Side-chain swaps in a nanobody against glycine cleavage system H protein

The surface that the nanobody covered on bacterial glycine cleavage system H protein was made mostly of β-strands and the loops beside them. It presented a cluster of acidic side chains, a few exposed hydrophobic ones, and a stretch of backbone open to hydrogen bonding. All structures and binding effects described here were computed, and it would take experiments to confirm them.

The target sequence: MAKRPADARYLPTHEWGRLEKDGTVTVGITDFAVDQLNDLTFVDFRKEKGDKIEKGESFGEIESVKAVSDMYCPVSGTVLAVNSDVSANDFEALKKDAFGKGWLLKIKPSNPKELDSAKSLADYEKQLASEAH

The starting nanobody: QVQLVESGGALVQPGGSLRLSCAASGFISGIGNGRWYRQAPGKEREWVAGIRSYKNKKSYEDSVEGRFTISRDDARNTVYLQMNSLKPEDTAVYYCAANEARDKPISEVYWGQGTQVTVSS

This is the structural model for those sequences.
């Protein structure tokens, strides 16, 4: 059972953001989102290295055999990297290690305090408990 | 009731061309994103091409890029796949998939029944 990191912040739409020691922010989707989508088939990133992105902006769509969903960025900044495996539709790391090798974006934040408005792990898990019923 | 119906699959010689059509019915708001998958015997289903409602952005799997063209006609609620320079490796059942256009962040994907393309001498 994967454990969700306590040092990440969570959006109600199932994205996570983690401020790294070097001041960058890593962004992905949670294990819950991956499980809900199930058989992943395609990801379309709307951003590439060098692009600016705003908090709450969709950075792409993720698709499974049953659903397609927008993915939202938890912070504003400049995109440093997009996960090349995911952009090439290799989803193994995303399925097995959503909070590590399954990252989606790396961002140089313009204001890292924007993450403070996202949910703590505890609040996110309360949301999941209410949705699971 | 949502329904996707593929047509245009056939037997064709190598180097030939086919145009597949995928007609959608039952969508109130029309087609959001359209895409084609294929499945050869004994293989897993693979994504081939996609066309997005946003700016009609098109994308292709590497082995078909330059040979296949995806397009859409929103007035007819139809997605097309023009397949040129066909190779025996393109032999598969081709499936259309689409979601309905809407403002909500998540949409259900619907699938057609498939159409057989066979590339053989």
């Amino acid at each position: 059972m994967a454990k969700r990191p306590a040092d990440a912040r969570y959006l109600p739409t199932h994205e996570w953001g983690r401020l790294e020691k070097d001041g960058t922010v890593t962004v992905g989707i949670t294990d819950f989102a991956v499980d809900q989508l199930n058989d992943l088939t395609f990801v379309d990133f709307r951003k590439e290295k060098g692009d600016k992105i705003e908090k709450g902006e969709s950075f792409g769509e993720i698709e499974s055999v049953k659903a397609v969903s927008d993915m939202y960025c938890p912070v504003s900044g400049t995109v440093l990297a997009v996960n090349s495996d995911v952009s090439a539709n290799d989803f193994e790391a995303l399925k097995k290690d959503a909070f590590g090798k399954g990252w989606l974006l790396k961002i140089k934040p313009s204001n890292p305090k924007e993450l403070d408005s996202a949910k703590s792990l505890a609040d996110y898990e309360k949301q999941l408990a209410s949705e699971a019923h | 009731q949502v329904q996707l119906v593929e047509s245009g699959g056939a037997l064709v010689q190598p180097g030939g061309s086919l145009r597949l059509s995928c007609a959608a019915s039952g969508f109130i708001s029309g087609i959001g994103n359209g895409r084609w998958y294929r499945q050869a015997p004994g293989k897993e289903r693979e994504w081939v091409a996609g066309i997005r409602s946003y700016k009609n952005k098109k994308s292709y799997e590497d082995s078909v890029e330059g040979r296949f063209t995806i397009s859409r006609d929103d007035a007819r609620n139809t997605v097309y796949l023009q397949m040129n320079s066909l190779k025996p490796e393109d032999t598969a059942v081709y499936y259309c998939a689409a979601n309905e256009a809407r403002d909500k962040p998540i949409s259900e994907v619907y699938w057609g029944q498939g159409t057989q393309v066979t590339v053989s001498s």

Residues are numbered sequentially along each chain, without an antibody numbering scheme. In the starting model, the binder's CDR3 ran alongside the target, with P105, S107 and V109 pairing their backbones with target D70, V68 and K66, respectively. Binder N33, R35, R52 and K57 faced the target's acidic D44, E61 and E63, while framework residues Y37, W47 and W111 rested on target T41, F42 and V65. Each mutant was made from the reference, meaning the best design up to that point, and compared with it. All swaps were in the binder.

K104G, in CDR3, outperformed the starting design in silico. The lysine had made no lasting contact with the target, and the glycine only grazed target D70, so the contacts explained little. Glycine may have let the loop turn more comfortably. The swap was carried forward.

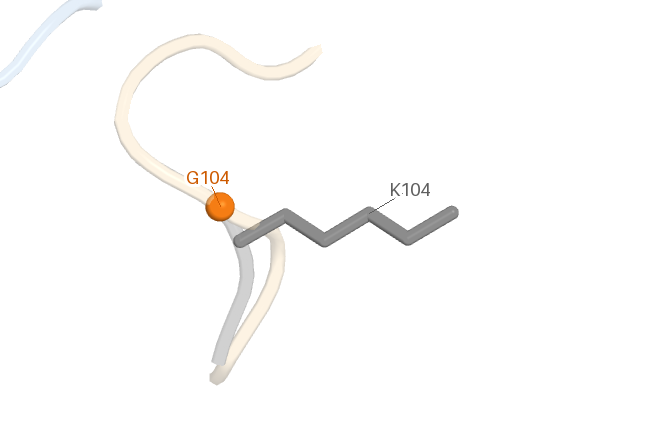
K104G is shown with no target residue near enough to draw, in the close-up colours of gray for the old side chain, orange for the new and blue for the target. Each close-up shows one of several predicted models, with close polar atoms joined by dashes; the text goes by what most predictions agree on, which may be fewer bonds.

P105G, at the adjacent position, outperformed that new reference. The backbone hydrogen bond to target D70 survived. Proline's packing against target Y72 and its backbone bond to target S69 gave way to a hydrogen bond from the glycine backbone to Y72. Removing the rigid ring probably allowed the main chain to settle differently against the target. The reference now held both glycines.

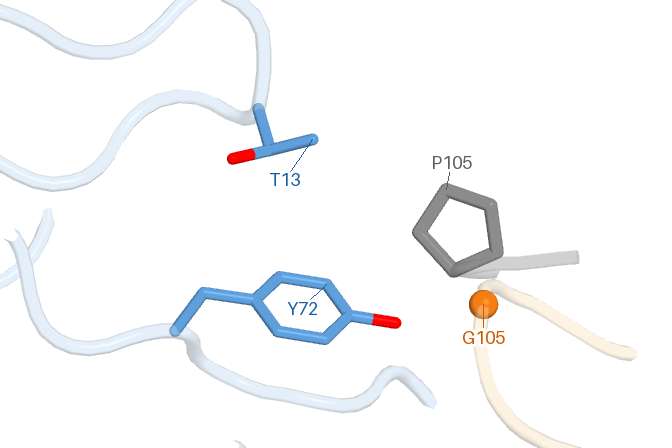
P105G is shown with target T13 and Y72.

The CDR2 mutant K57Q underperformed by a wide margin. Lysine had formed a salt bridge with target D44, which glutamine scarcely reached. Glutamine is polar but shorter and neutral, suggesting that this site needed a positive charge delivered close to the carboxylate.

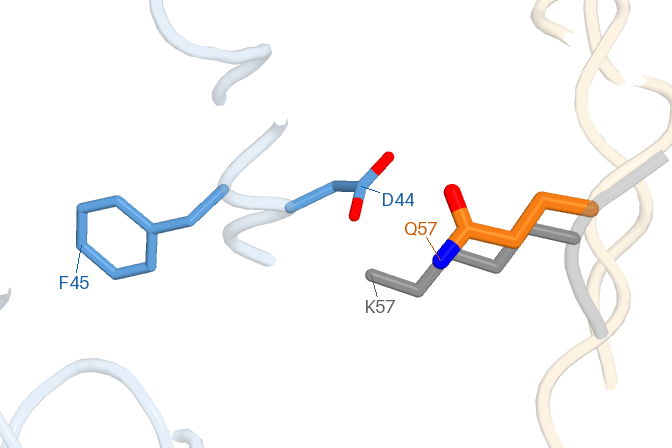
K57Q is shown beside target D44 and F45.

V109A, in CDR3, also underperformed heavily in silico. Alanine preserved the backbone bond to target K66 but gave up valine's packing against K66 and A67. New contacts from binder R35 and Y37 to target E63 did not compensate. The valine side chain apparently filled a space that a methyl group could not.

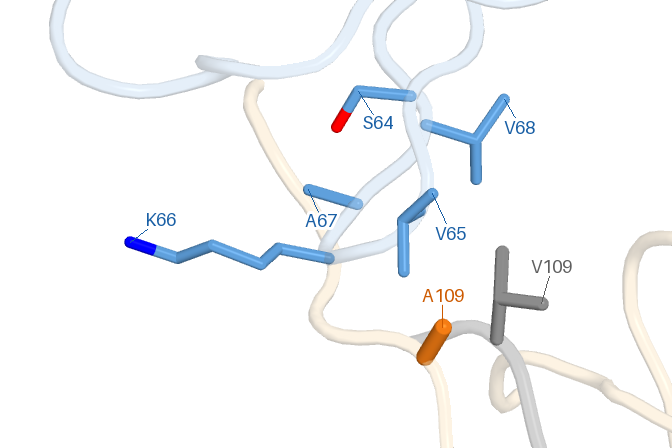
V109A is shown against the target segment from S64 to V68.

With I106V, the design performed about level with the reference. This CDR3 isoleucine had lain against target A67 and S69, and the shorter valine reached only S69. The contact with A67 from this position therefore seemed dispensable. The swap was not adopted.

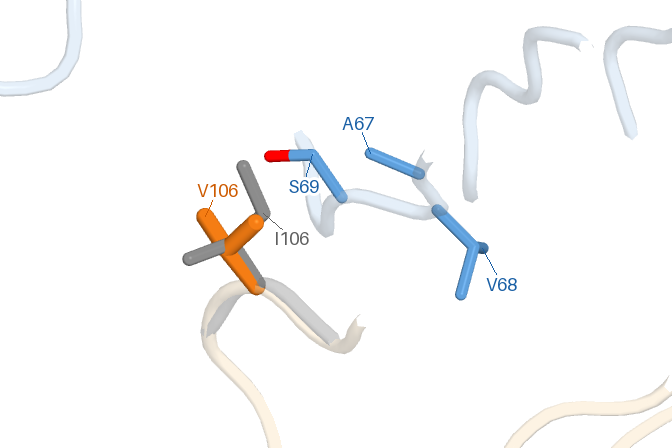
I106V is shown with target A67, V68 and S69.

S59V+E108W, combining swaps in CDR2 and CDR3, underperformed. Valine sat against target F42 as serine had. Tryptophan leaned on target A67, where glutamate had only brushed target K66, and binder I106 lost its contact with target S69. The large ring may have disturbed the neighbouring loop residues, but the cost could not be assigned to either swap alone.

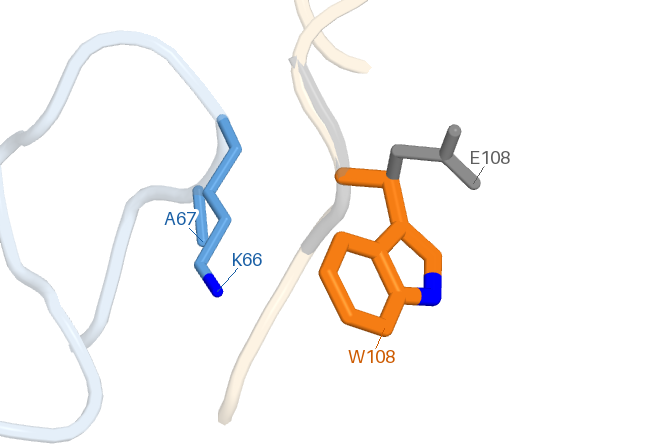
The E108W swap is shown with target K66 and A67.

N33R+V109E underperformed the reference severely. In CDR1, arginine replaced a hydrogen bond to target E61 with a salt bridge and also touched target V68. Glutamate at 109, however, lost both valine's packing and its backbone bond to target K66. The whole nanobody shifted, with its Y37 leaving target T41 for V65 and its W47 leaving target F42 for T41 and V65. Placing a carboxylate in a nonpolar slot near target acids was a plausible cause, although the arginine could have contributed.

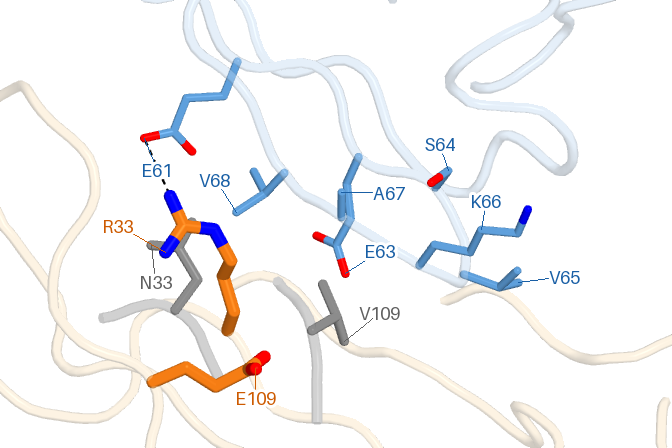
N33R+V109E is shown with target E61 and the segment from E63 to V68.

Y54E, in CDR2, underperformed in silico. Tyrosine had lain against target R46, and glutamate formed a salt bridge with the same arginine. An exposed ion pair competes with water, and here it may have been worth less than an aromatic face. An added negative charge may also have been unwelcome near so acidic a surface.

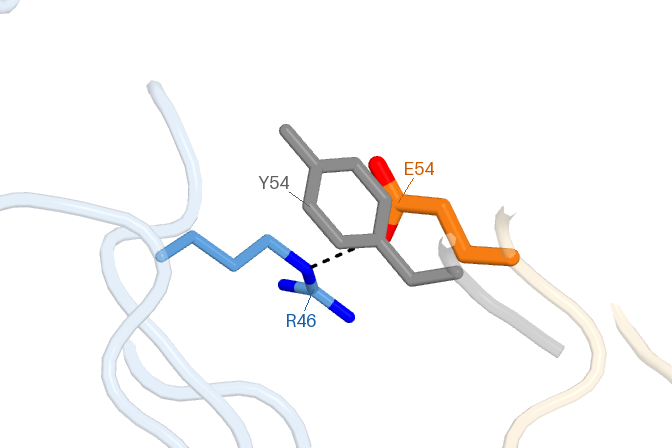
Y54E is shown next to target R46.

The V109Y mutant underperformed by a large margin. Tyrosine retained valine's contacts with target K66 and A67, reached V68, and both packed against and hydrogen-bonded to target E63. Elsewhere, binder K57 gained packing against target D44, but binder Y37 came away from target T41 and binder S59 from target F42. The ring seemed to win its local contacts at the expense of how the rest of the nanobody sat.

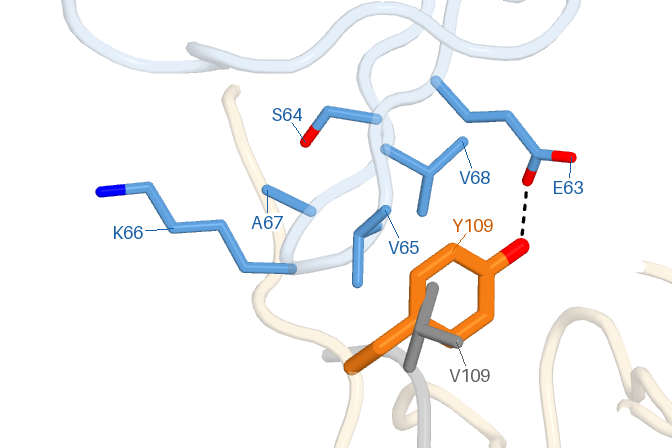
V109Y is shown against target residues E63 to V68.

E108R, in CDR3, underperformed the reference. Glutamate had only skimmed target K66, and arginine made similarly faint contact with K66 and A67. These contacts did not account for the loss, though bringing a positive charge near the target lysine might have been unfavourable.

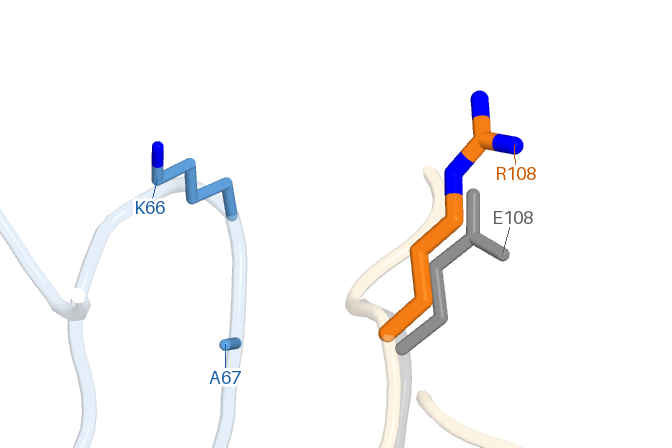
E108R is shown beside target K66 and A67.

Earlier in the same loop, R102H underperformed as well. Arginine had made salt bridges to target E61 and D70 while lying against target V68. Histidine, shorter and mostly neutral, hardly reached the acids. Both length and charge appeared to matter.

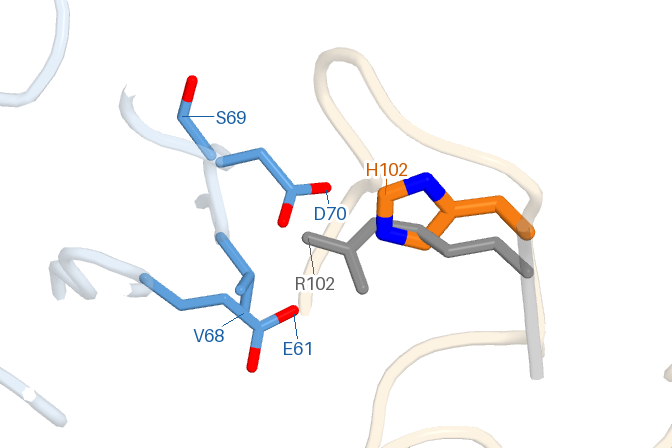
R102H is shown with target E61, V68, S69 and D70.

The CDR1 swap R35K underperformed in silico. Lysine maintained the salt bridge to target E63 and added packing against it, yet binder Y37 lost its hold on target T41 and binder S59 left target F42. Since the charge was unchanged, the reach and shape of arginine's guanidinium group probably helped to position the neighbouring residues.

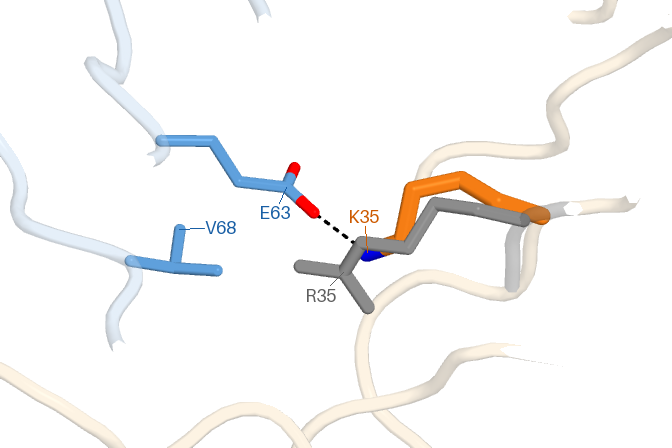
R35K is shown with target E63 and V68.

S59K, in CDR2, gave a mutant that underperformed. Lysine stayed against target F42 and added a hydrogen bond to the backbone of target S87, while binder K57 gained packing against target D44. Nothing in those contacts explained the result. One possibility was the cost of confining a long, charged side chain beside the phenyl ring.

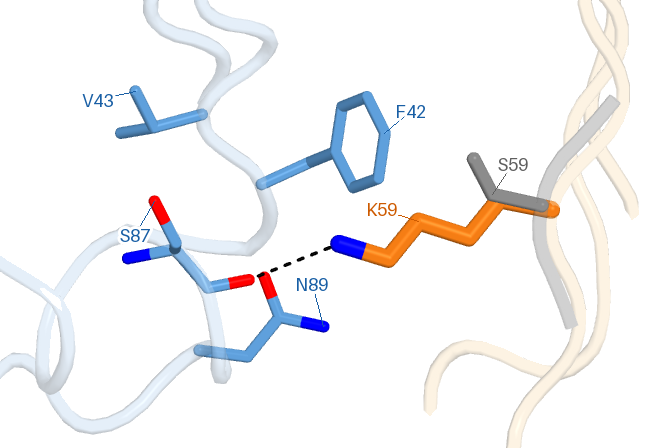
S59K is shown among target F42, V43, S87 and N89.

I106M+S107G, both in CDR3, outperformed the reference in silico. Methionine kept the contact with target S69 and dropped the one with A67, and glycine preserved serine's backbone pairing with target V68. With no new contact to point to, the gain may have come from a more pliable loop fitting the target strand better. Neither swap was tested alone, so the credit belonged to the pair. Both joined K104G and P105G in the reference.

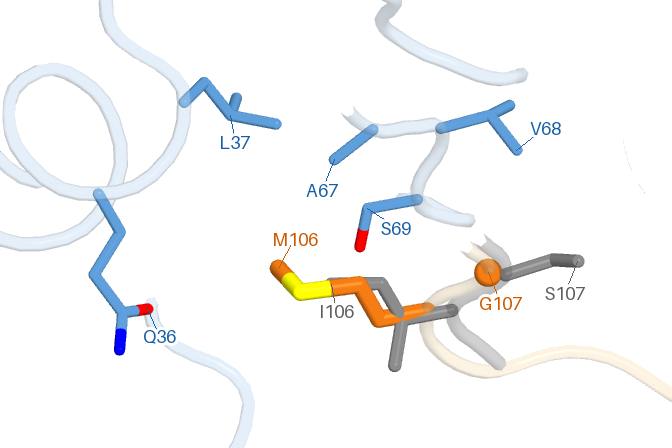
I106M+S107G is shown with target Q36, L37, A67, V68 and S69.

G107W underperformed this updated reference by a long way. The backbone bond to target V68 remained, but the indole found no packing partner on the target. Binder R102 lost its contact with V68, while binder M106 and R35 gained packing against target A67 and E63, respectively. The bulk probably rearranged a stretch that had accommodated either serine or glycine.

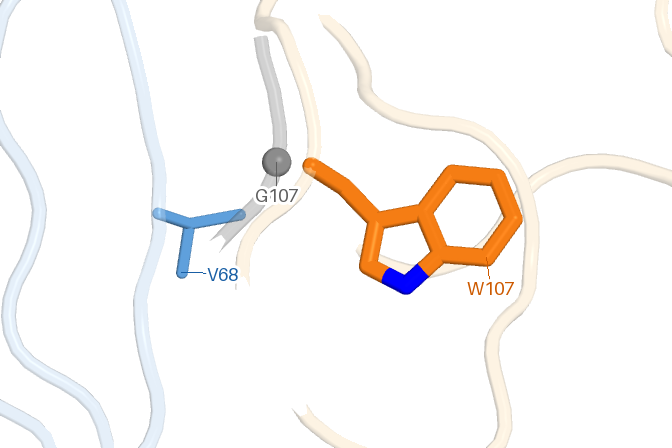
G107W is shown beside target V68.

R52H+N99I, spanning CDR2 and CDR3, underperformed sharply. Arginine had formed salt bridges across target D44, E61 and E63, whereas histidine only touched and hydrogen-bonded to D44. Isoleucine retained asparagine's contact with target V68 and pressed against the charged E63. Binder Y37 also lost its hydrogen bond to target T41, and binder S59 and M106 lost their packing against target F42 and S69. Removing arginine from the middle of the acidic cluster looked the likelier cause, but the two swaps were not separated.

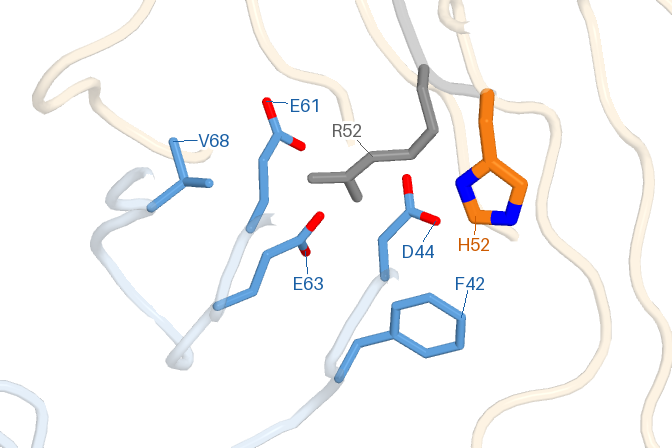
The R52H swap is shown with target F42, D44, E61, E63 and V68.

The CDR3 mutant R102V+G104E greatly underperformed in silico. Neither new side chain held a stable contact, so arginine's salt bridges to target E61 and D70 and its packing against V68 disappeared. Binder G105 also lost its bond to target Y72, and binder M106 left target S69. The result agreed with that of R102H, and repulsion between the new glutamate and target D70 may have added to the damage, though each swap's share was unknown.

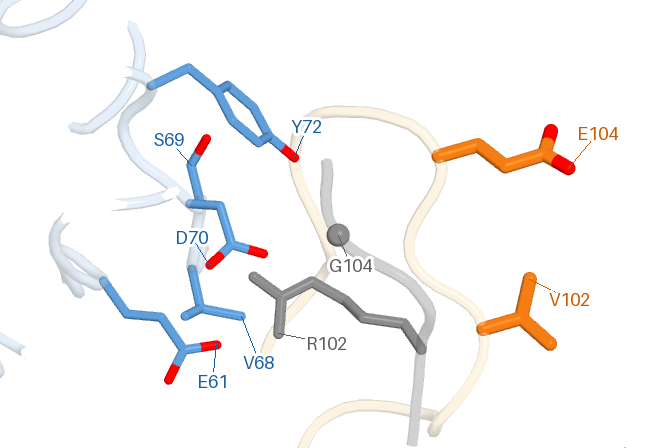
R102V+G104E is shown with target E61, V68, S69, D70 and Y72.

The best design overall was K104G+P105G+I106M+S107G. It far outperformed the starting nanobody in silico, and its interface was predicted with confidence.

Its sequence: QVQLVESGGALVQPGGSLRLSCAASGFISGIGNGRWYRQAPGKEREWVAGIRSYKNKKSYEDSVEGRFTISRDDARNTVYLQMNSLKPEDTAVYYCAANEARDGGMGEVYWGQGTQVTVSS

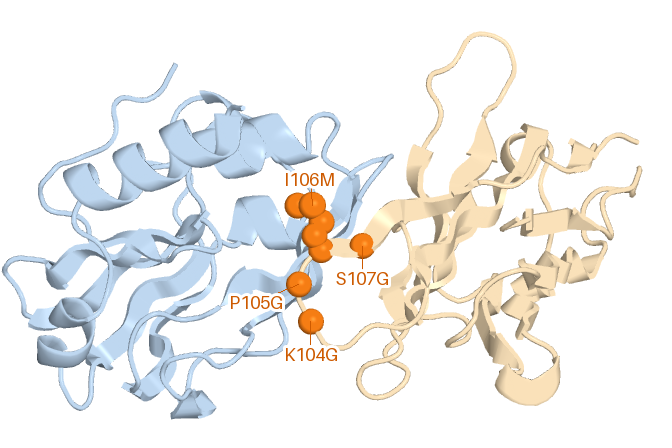
The final complex is shown with the target in pale blue, the binder in pale orange and the side chains that differ from the start as orange spheres.

Taken together, the predictions favoured a binder that met the target's acids with long, positive side chains: R35 on target E63, R52 across D44, E61 and E63, K57 on D44, and R102 between E61 and D70. Around these, binder Y37, W47, Y54 and W111 laid aromatic rings against target T41, F42, R46 and V65, although only Y54 was tested by a swap. Along the target backbone from K66 to D70, the models preferred a closely paired CDR3 with glycines at 104 and 105, methionine at 106 together with glycine at 107, and a compact, hydrophobic valine at 109.

The changes to avoid, on these predictions, were shortening or neutralising those basic residues, replacing Y54 with an acid, putting a bulky ring at 107, and making position 109 smaller, much larger or acidic. Extra positive charge at binder positions 59 and 108 was also disfavoured, and added local contacts did not improve predicted binding when the binder lost its seating on target T41 and F42.